A minibinder against a MarR family regulator, edit by edit

The starting design is an 88-residue helical minibinder, modelled with its first two helices lying against a MarR family winged helix-turn-helix transcriptional regulator from Ancylobacter. All structures and outcomes here are computer predictions, judged by how a model rates the interface, and none is measured.

Target sequence: MKDGFDKKIGQRLHHVARLQRALAARRLQDVGLFPGQETVLKLLCESDGRTMSELAAALKVRPPTASKTVGRLSAQGLLVRRASEGDARLVRVHLTEEGRHRAEAIDAISDSIEDTMTAGLDGKDRRRFRKMLRKIDRNLSAQLGAATTEADEDAEDAAEEETA

Starting design: GPTDEDLAATGEEVLLMIRQAPDPELMEEYAPYAIQFLRQEFGLDDESAAQILDLLREYWYNGLSQDEAERRFVRIMREFLRRNGLDQ

The two are predicted to dock like this:
Amino acid sequence: MKDGFDKKIGQRLHHVARLQRALAARRLQDVGLFPGQETVLKLLCESDGRTMSELAAALKVRPPTASKTVGRLSAQGLLVRRASEGDARLVRVHLTEEGRHRAEAIDAISDSIEDTMTAGLDGKDRRRFRKMLRKIDRNLSAQLGAATTEADEDAEDAAEEETA
Amino acid sequence: GPTDEDLAATGEEVLLMIRQAPDPELMEEYAPYAIQFLRQEFGLDDESAAQILDLLREYWYNGLSQDEAERRFVRIMREFLRRNGLDQ
């Protein structure tokens, strides 16, 4: 049953990816966030001072819904609303200091999951696995017409292998 | 109490959580988080939680439109609030 499916690399990738995302959702809940809320914090880290309409568009929800999400995060002390400098009627959303700290905690979740995933793999194993994944990425990206940066990363991995 | 518009916006928030799932297995793990969100926000009872869970599955598996899912969400929440004396 499950063992038959485990022989295919594609099925193993699907299963591991599902577990990774499930763990990420659990860790987000531990820091007081539900799935989707971290997107607001991340967007503001990349470009602070977005309007409600811009946040709604990025989340693919209607503006009243984005406003409700912002309100919940504001009640947690993570966001503030401010009038725009160029138009006092236009409200922009900004991260607070605690909001930036919470965004850093979200990034740390990624690092923590990486550490958990790679436990028991030494540096050579991790480099080989990354290289294998990049080759798979190249094969699939070519079929989909997607861009890739594998050439630069392959050169970096070759240099690392020399020093291992 | 919350207006129908407030409840519709909450419904869209819950549907957004479900849209984060890329596959059925993860959708089934995200649905309890959506229920937990509603329990924390409204003190949702088990009957209403079961109705919301059925709604989320109909949305995900059976192609219930965004608008229809939101309208059904509002109806379920309005009935829950009314039963508990929280409906204004």

On the binder's first helix, E12 and E13 form salt bridges with target R62 and R72, while L16, M17 and Q20 touch target V61, F34, P35 and G36. The second helix runs from target R18 past A25 and Q29 to F34 and R72, and the fourth also reaches target R62. Each step edits the current lead, the best design so far, and is compared with it.

What happens with E5L/E12K/L16A? The variant scores far below the starting design, and the model cannot place it reliably. Binder E5 has no steady contact, but E12 pairs with target R62 and hydrogen bonds to its backbone and to T65. Lysine would set positive against positive, while alanine would shorten the reach of L16 toward target V61. Either could contribute.

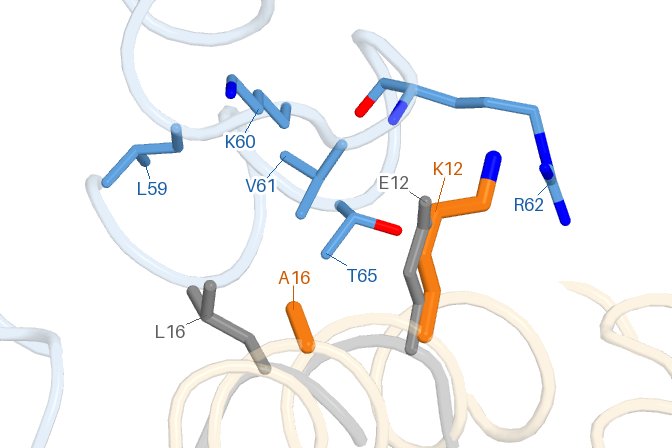
E12K/L16A, overlaid on the earlier pose near target V61, R62 and T65, with old side chains gray, new ones orange and target residues blue. These views use one predicted model apiece and draw its polar contacts as dashes; the discussion ignores those that don't recur across predictions.

How does L16F fare? The modelled interface improves, and this becomes the current lead. Where leucine touches only target V61, phenylalanine also reaches G36 and L59. The broader ring probably covers this nonpolar patch more fully.

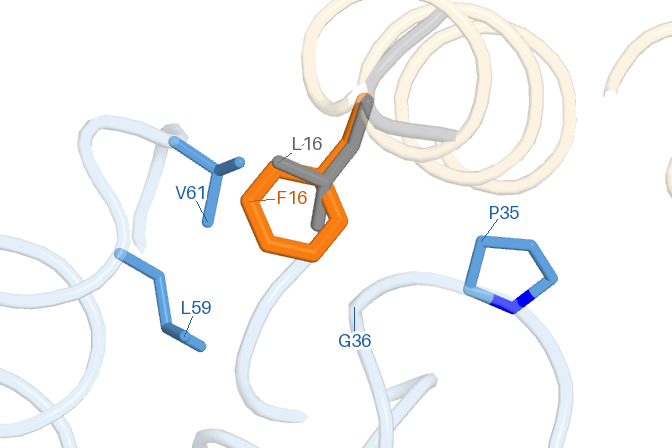
L16F beside target G36, L59 and V61.

What comes of E12D/F42L? It scores about level with the current lead, which stays. The shorter aspartate keeps the hydrogen bond to target T65 but loses V61 and R62, while binder A9 picks up target P64. Position 42 has no steady contact either way. The R62 salt bridge from position 12 thus appears dispensable here, at least with an acid still in place.

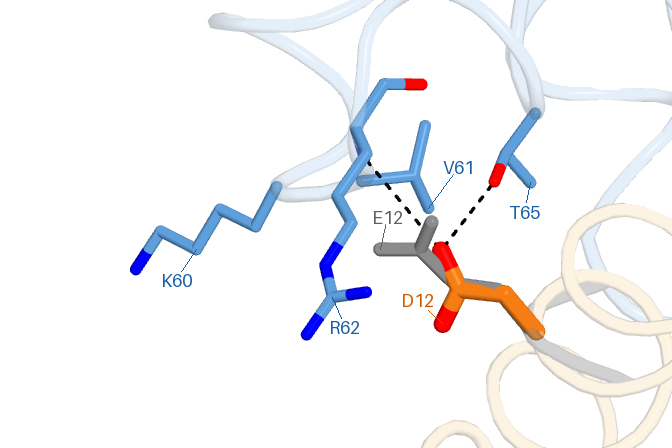
E12D beside target V61, R62 and T65.

And D6S/E12K? The modelled interface deteriorates sharply, leaving no trustworthy placement. Binder D6 only grazes target K68, so suspicion falls mainly on the lysine, which again brings positive charge toward target R62.

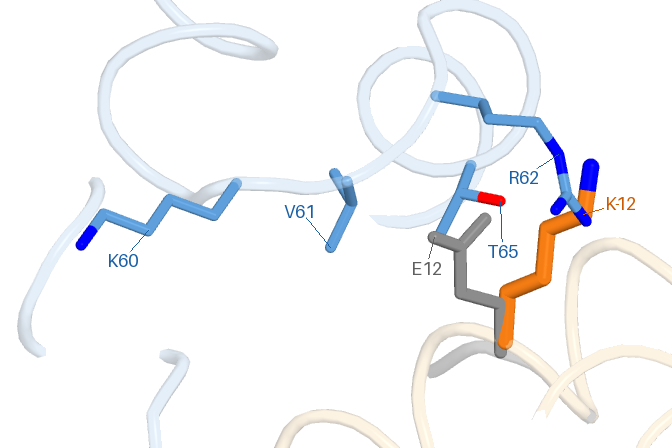
E12K, overlaid on the earlier pose near target R62 and T65.

Where does A9H/E13D/L26D land? Far below the current lead, with its position on the target uncertain. Histidine adds bulk where binder A9 meets target K68, and aspartate shortens the reach of E13 toward target T69 and R72. Binder L26, resting against target R21 and A22, trades a nonpolar side chain for a charge. The effects cannot be separated.

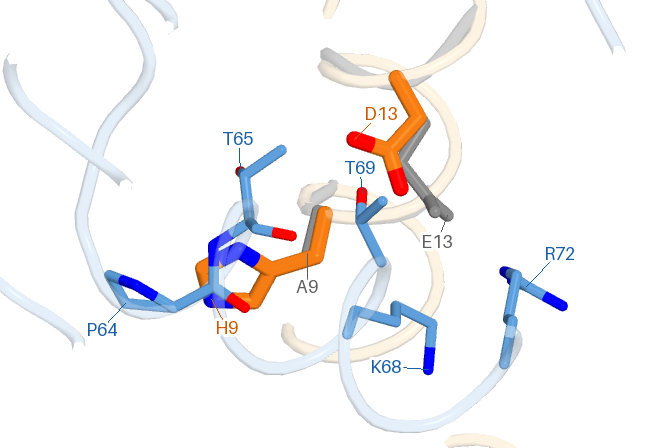
E13D/A9H, overlaid on the earlier pose near target K68, T69 and R72.

What does F16N/E25R do? It scores much lower, and no dependable complex emerges. A small polar asparagine replaces the ring covering target G36, L59 and V61, and arginine replaces an acid lying against target R18. Lost nonpolar contact and charge repulsion are both plausible causes.

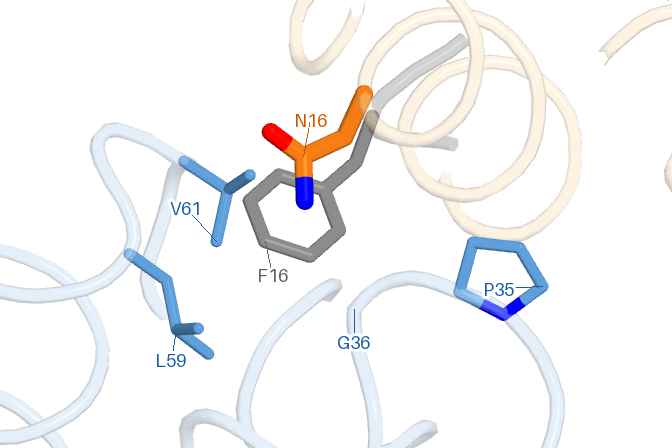
F16N beside target G36, L59 and V61.

How about P22W/Y33A/E70Y? The modelled interface deteriorates badly, and the docking becomes unreliable. Alanine removes the binder ring spanning target A25, Q29 and P35. Tryptophan adds bulk to the loop beside target R21, and tyrosine cannot keep the salt bridge from binder E70 to target R62. Any of these might be costly.

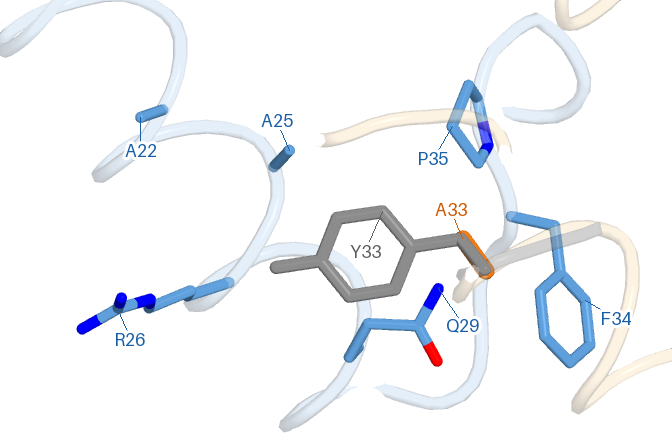
Y33A, overlaid on the earlier pose near target A25, Q29 and P35.

What follows from E12K/R19N/E29I? The variant falls far below the current lead and finds no convincing fit. Besides reversing the charge facing target R62, it replaces binder R19, which hydrogen bonds to the backbone of target K60, and binder E29, which pairs with target R18. E12K recurs in poor variants, though always with other edits.

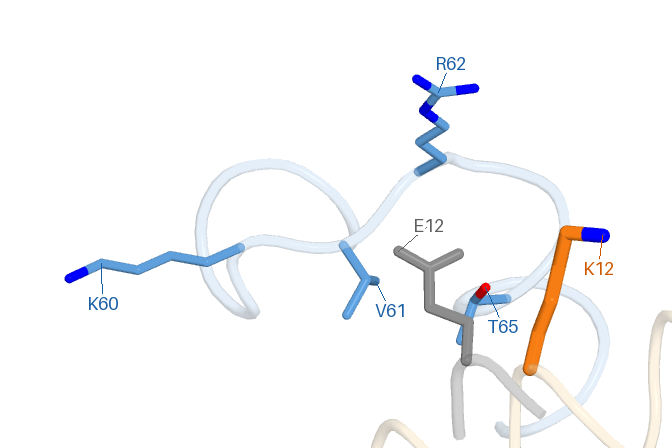
E12K beside target K60, V61, R62 and T65.

What about E12W alone? It scores far lower, with no reliable placement. Since the variant with aspartate holds its ground without touching target R62, losing that salt bridge is probably not the whole cause. The bulky, uncharged ring may fit poorly among target V61, R62 and T65, where a smaller acid can hydrogen bond.

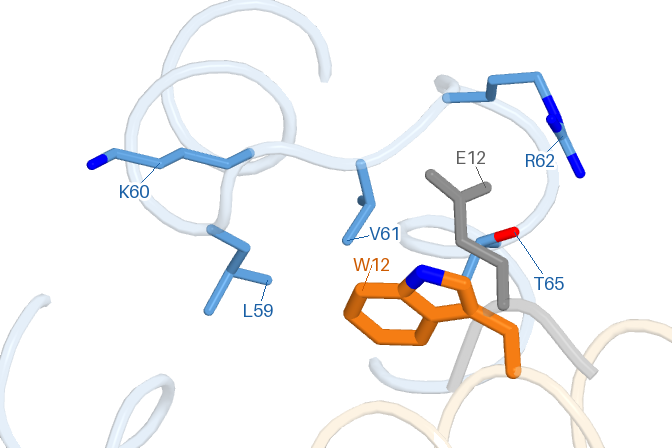
E12W beside target V61, R62 and T65.

How does P22D/E41S/E79D compare? It scores above the current lead and replaces it. Proline merely touches target R21, whereas aspartate forms a salt bridge with it, and neighboring binder D23 gains a hydrogen bond to target H14. Serine gives up the salt bridge from E41 to target R72, and position 79 stays off the interface. The loop's new contacts may outweigh that loss, though no edit is tested alone.

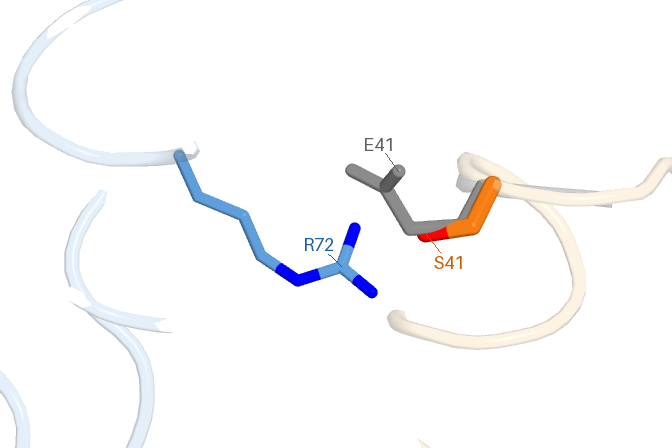
E41S beside target R72.

What is the effect of F37A? The modelled interface deteriorates steeply, and the binder's placement becomes uncertain. Its phenylalanine lies against target F34 and R72, where a ring suits both an aromatic neighbor and arginine's flat, charged end. Alanine likely leaves a gap.

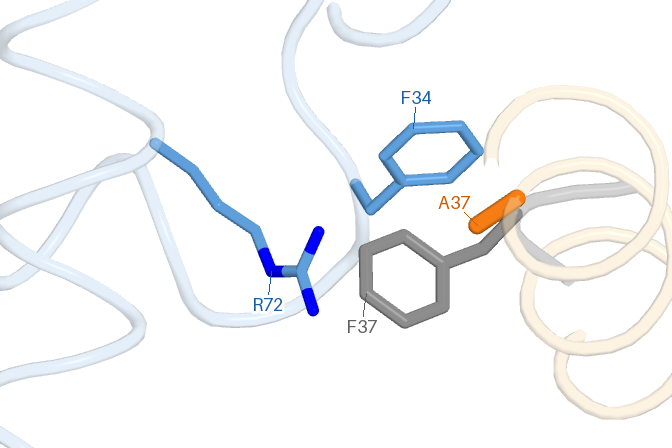
F37A, overlaid on the earlier pose near target F34 and R72.

Where does Q36R/F42Y come out? Above the current lead, so both edits carry forward. Like glutamine, arginine hydrogen bonds to target Q29 and touches F34. Tyrosine brushes target K68, where phenylalanine has no steady contact, and binder M17 gains target P35. These small shifts do not clearly explain the gain.

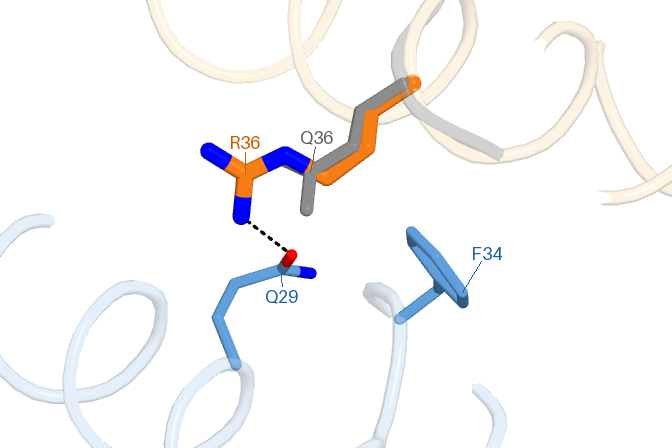
Q36R beside target Q29 and F34.

And M17P/Q66R? The pair scores far lower, and the model cannot settle on a complex. Proline removes the methionine lying against target F34 and P35 and, lacking a backbone amide hydrogen, may distort the first helix. Arginine also adds positive charge where binder Q66 skims target R62.

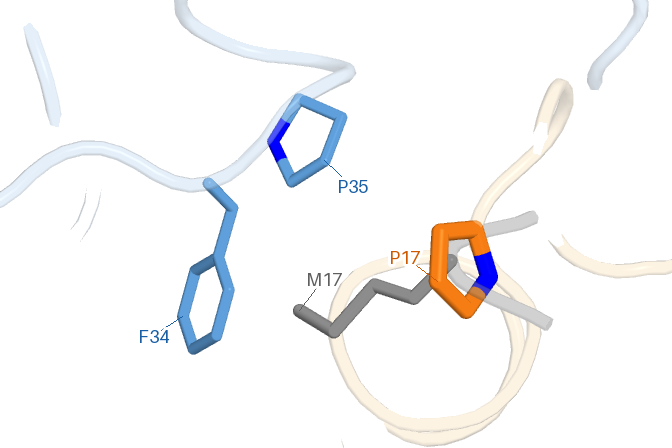
M17P beside target F34 and P35.

What happens under E13K/F37Y/S41D? The modelled interface deteriorates greatly, with no credible docking. Binder E13 hydrogen bonds to target T69, touches K68 and pairs with R72, so lysine there would face like charges. The other edits also border target R72, adding a hydroxyl to binder F37 and replacing S41, which hydrogen bonds to it in the current lead. Repulsion is a likely but unisolated cause.

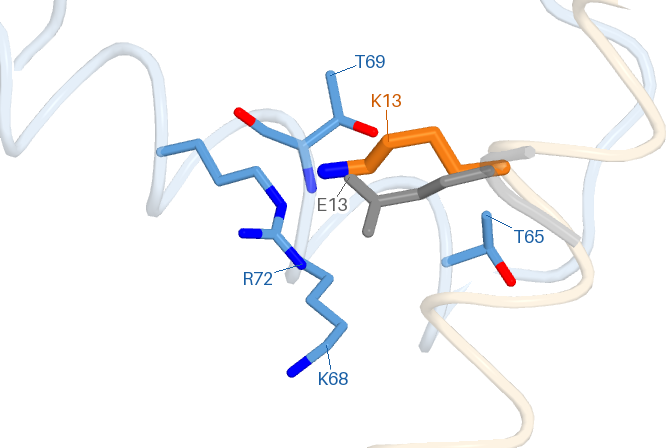
E13K, overlaid on the earlier pose near target K68, T69 and R72.

How does D6L/E13N/E70D do? It ranks far below the current lead, again without a dependable placement. Neutral asparagine cannot keep the salt bridge to target R72, the shorter acid at binder position 70 may miss target R62, and leucine removes a charge near target K68. Every variant replacing binder E13 has fared poorly, although each carries other edits.

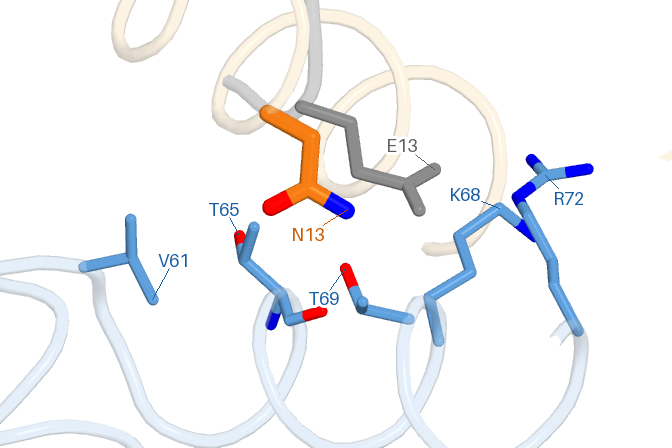
E13N, overlaid on the earlier pose near target K68, T69 and R72.

What results from F16L/D22P/R36Q? It scores far lower, though the complex is still modelled clearly. These edits restore starting residues. Leucine keeps target L59 and V61 but loses G36, proline loses the salt bridge to target R21, and glutamine here misses the hydrogen bond to target Q29. Binder M17 also loses target P35. This supports the replaced residues as a group.

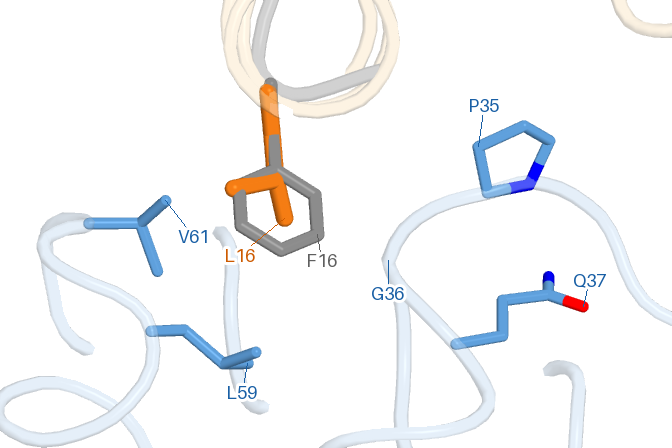
F16L beside target G36, L59 and V61.

What does R36L/S41N bring? The modelled interface improves, giving a new current lead. Leucine gives up the hydrogen bond to target Q29 but lies against both Q29 and F34, while asparagine keeps serine's hydrogen bond to target R72. A nonpolar neighbor may suit target F34, as may shedding positive charge on this basic surface, but the credit cannot be divided.

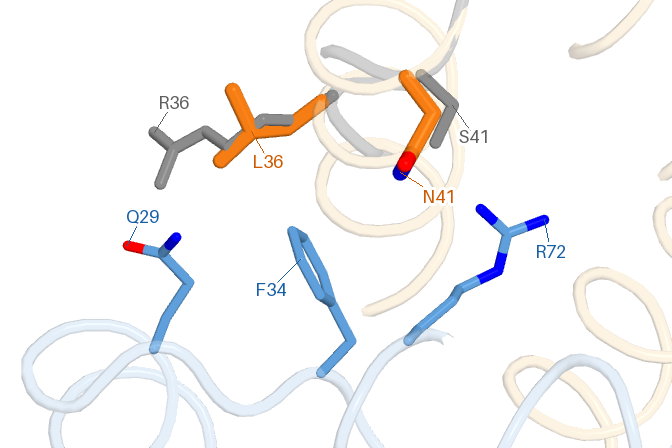
R36L/S41N beside target Q29, F34 and R72.

How does F37L/Y42F turn out? It scores well below the current lead, a large drop despite a clearly modelled complex. Leucine still touches target F34 and R72, but position 42 loses its light contact with target K68 and R72. Binder T10 loses a hydrogen bond to target R72 and binder E13 slips off target K68, although binder Y33 gains target F34. Together with F37A, this suggests that the ring matters, though the lost hydroxyl may contribute.

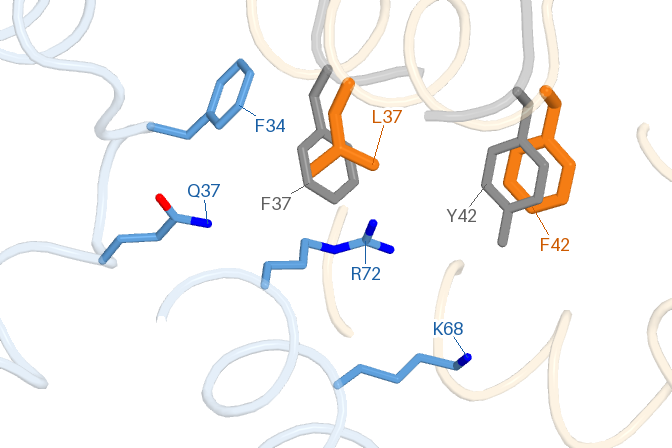
F37L/Y42F beside target F34, K68 and R72.

The best design overall comes from the R36L/S41N step and carries L16F/P22D/Q36L/E41N/F42Y/E79D relative to the start. It scores far above the starting design, with a confidently predicted interface.

Final design: GPTDEDLAATGEEVLFMIRQADDPELMEEYAPYAILFLRQNYGLDDESAAQILDLLREYWYNGLSQDEAERRFVRIMRDFLRRNGLDQ

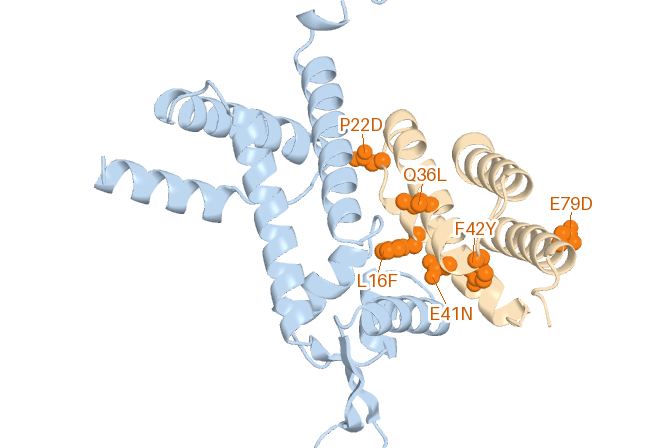
The final complex, with the target pale blue, the binder pale orange and side chains that differ from the start as orange spheres.

For this target, the predictions favor a nonpolar center bordered by acids. Binder position 16 does best with phenylalanine over target G36, L59 and V61, and position 37 with phenylalanine against target F34 and R72. Binder M17, Y33 and L36 complete the cover around target F34, P35 and Q29, with less direct support. At the edges, the predictions favor glutamate or aspartate at binder position 12 near target R62 and T65, glutamate at 13 facing target R72, and acids at 22, 25 and 29 facing target R21 and R18. A neutral hydrogen-bonding side chain suffices at binder position 41. They weigh against bulk at 12 and shrinking the ring at 37 and, on evidence from combined edits, against positive charges facing the target's arginines, a small side chain at 16 and proline within the first helix.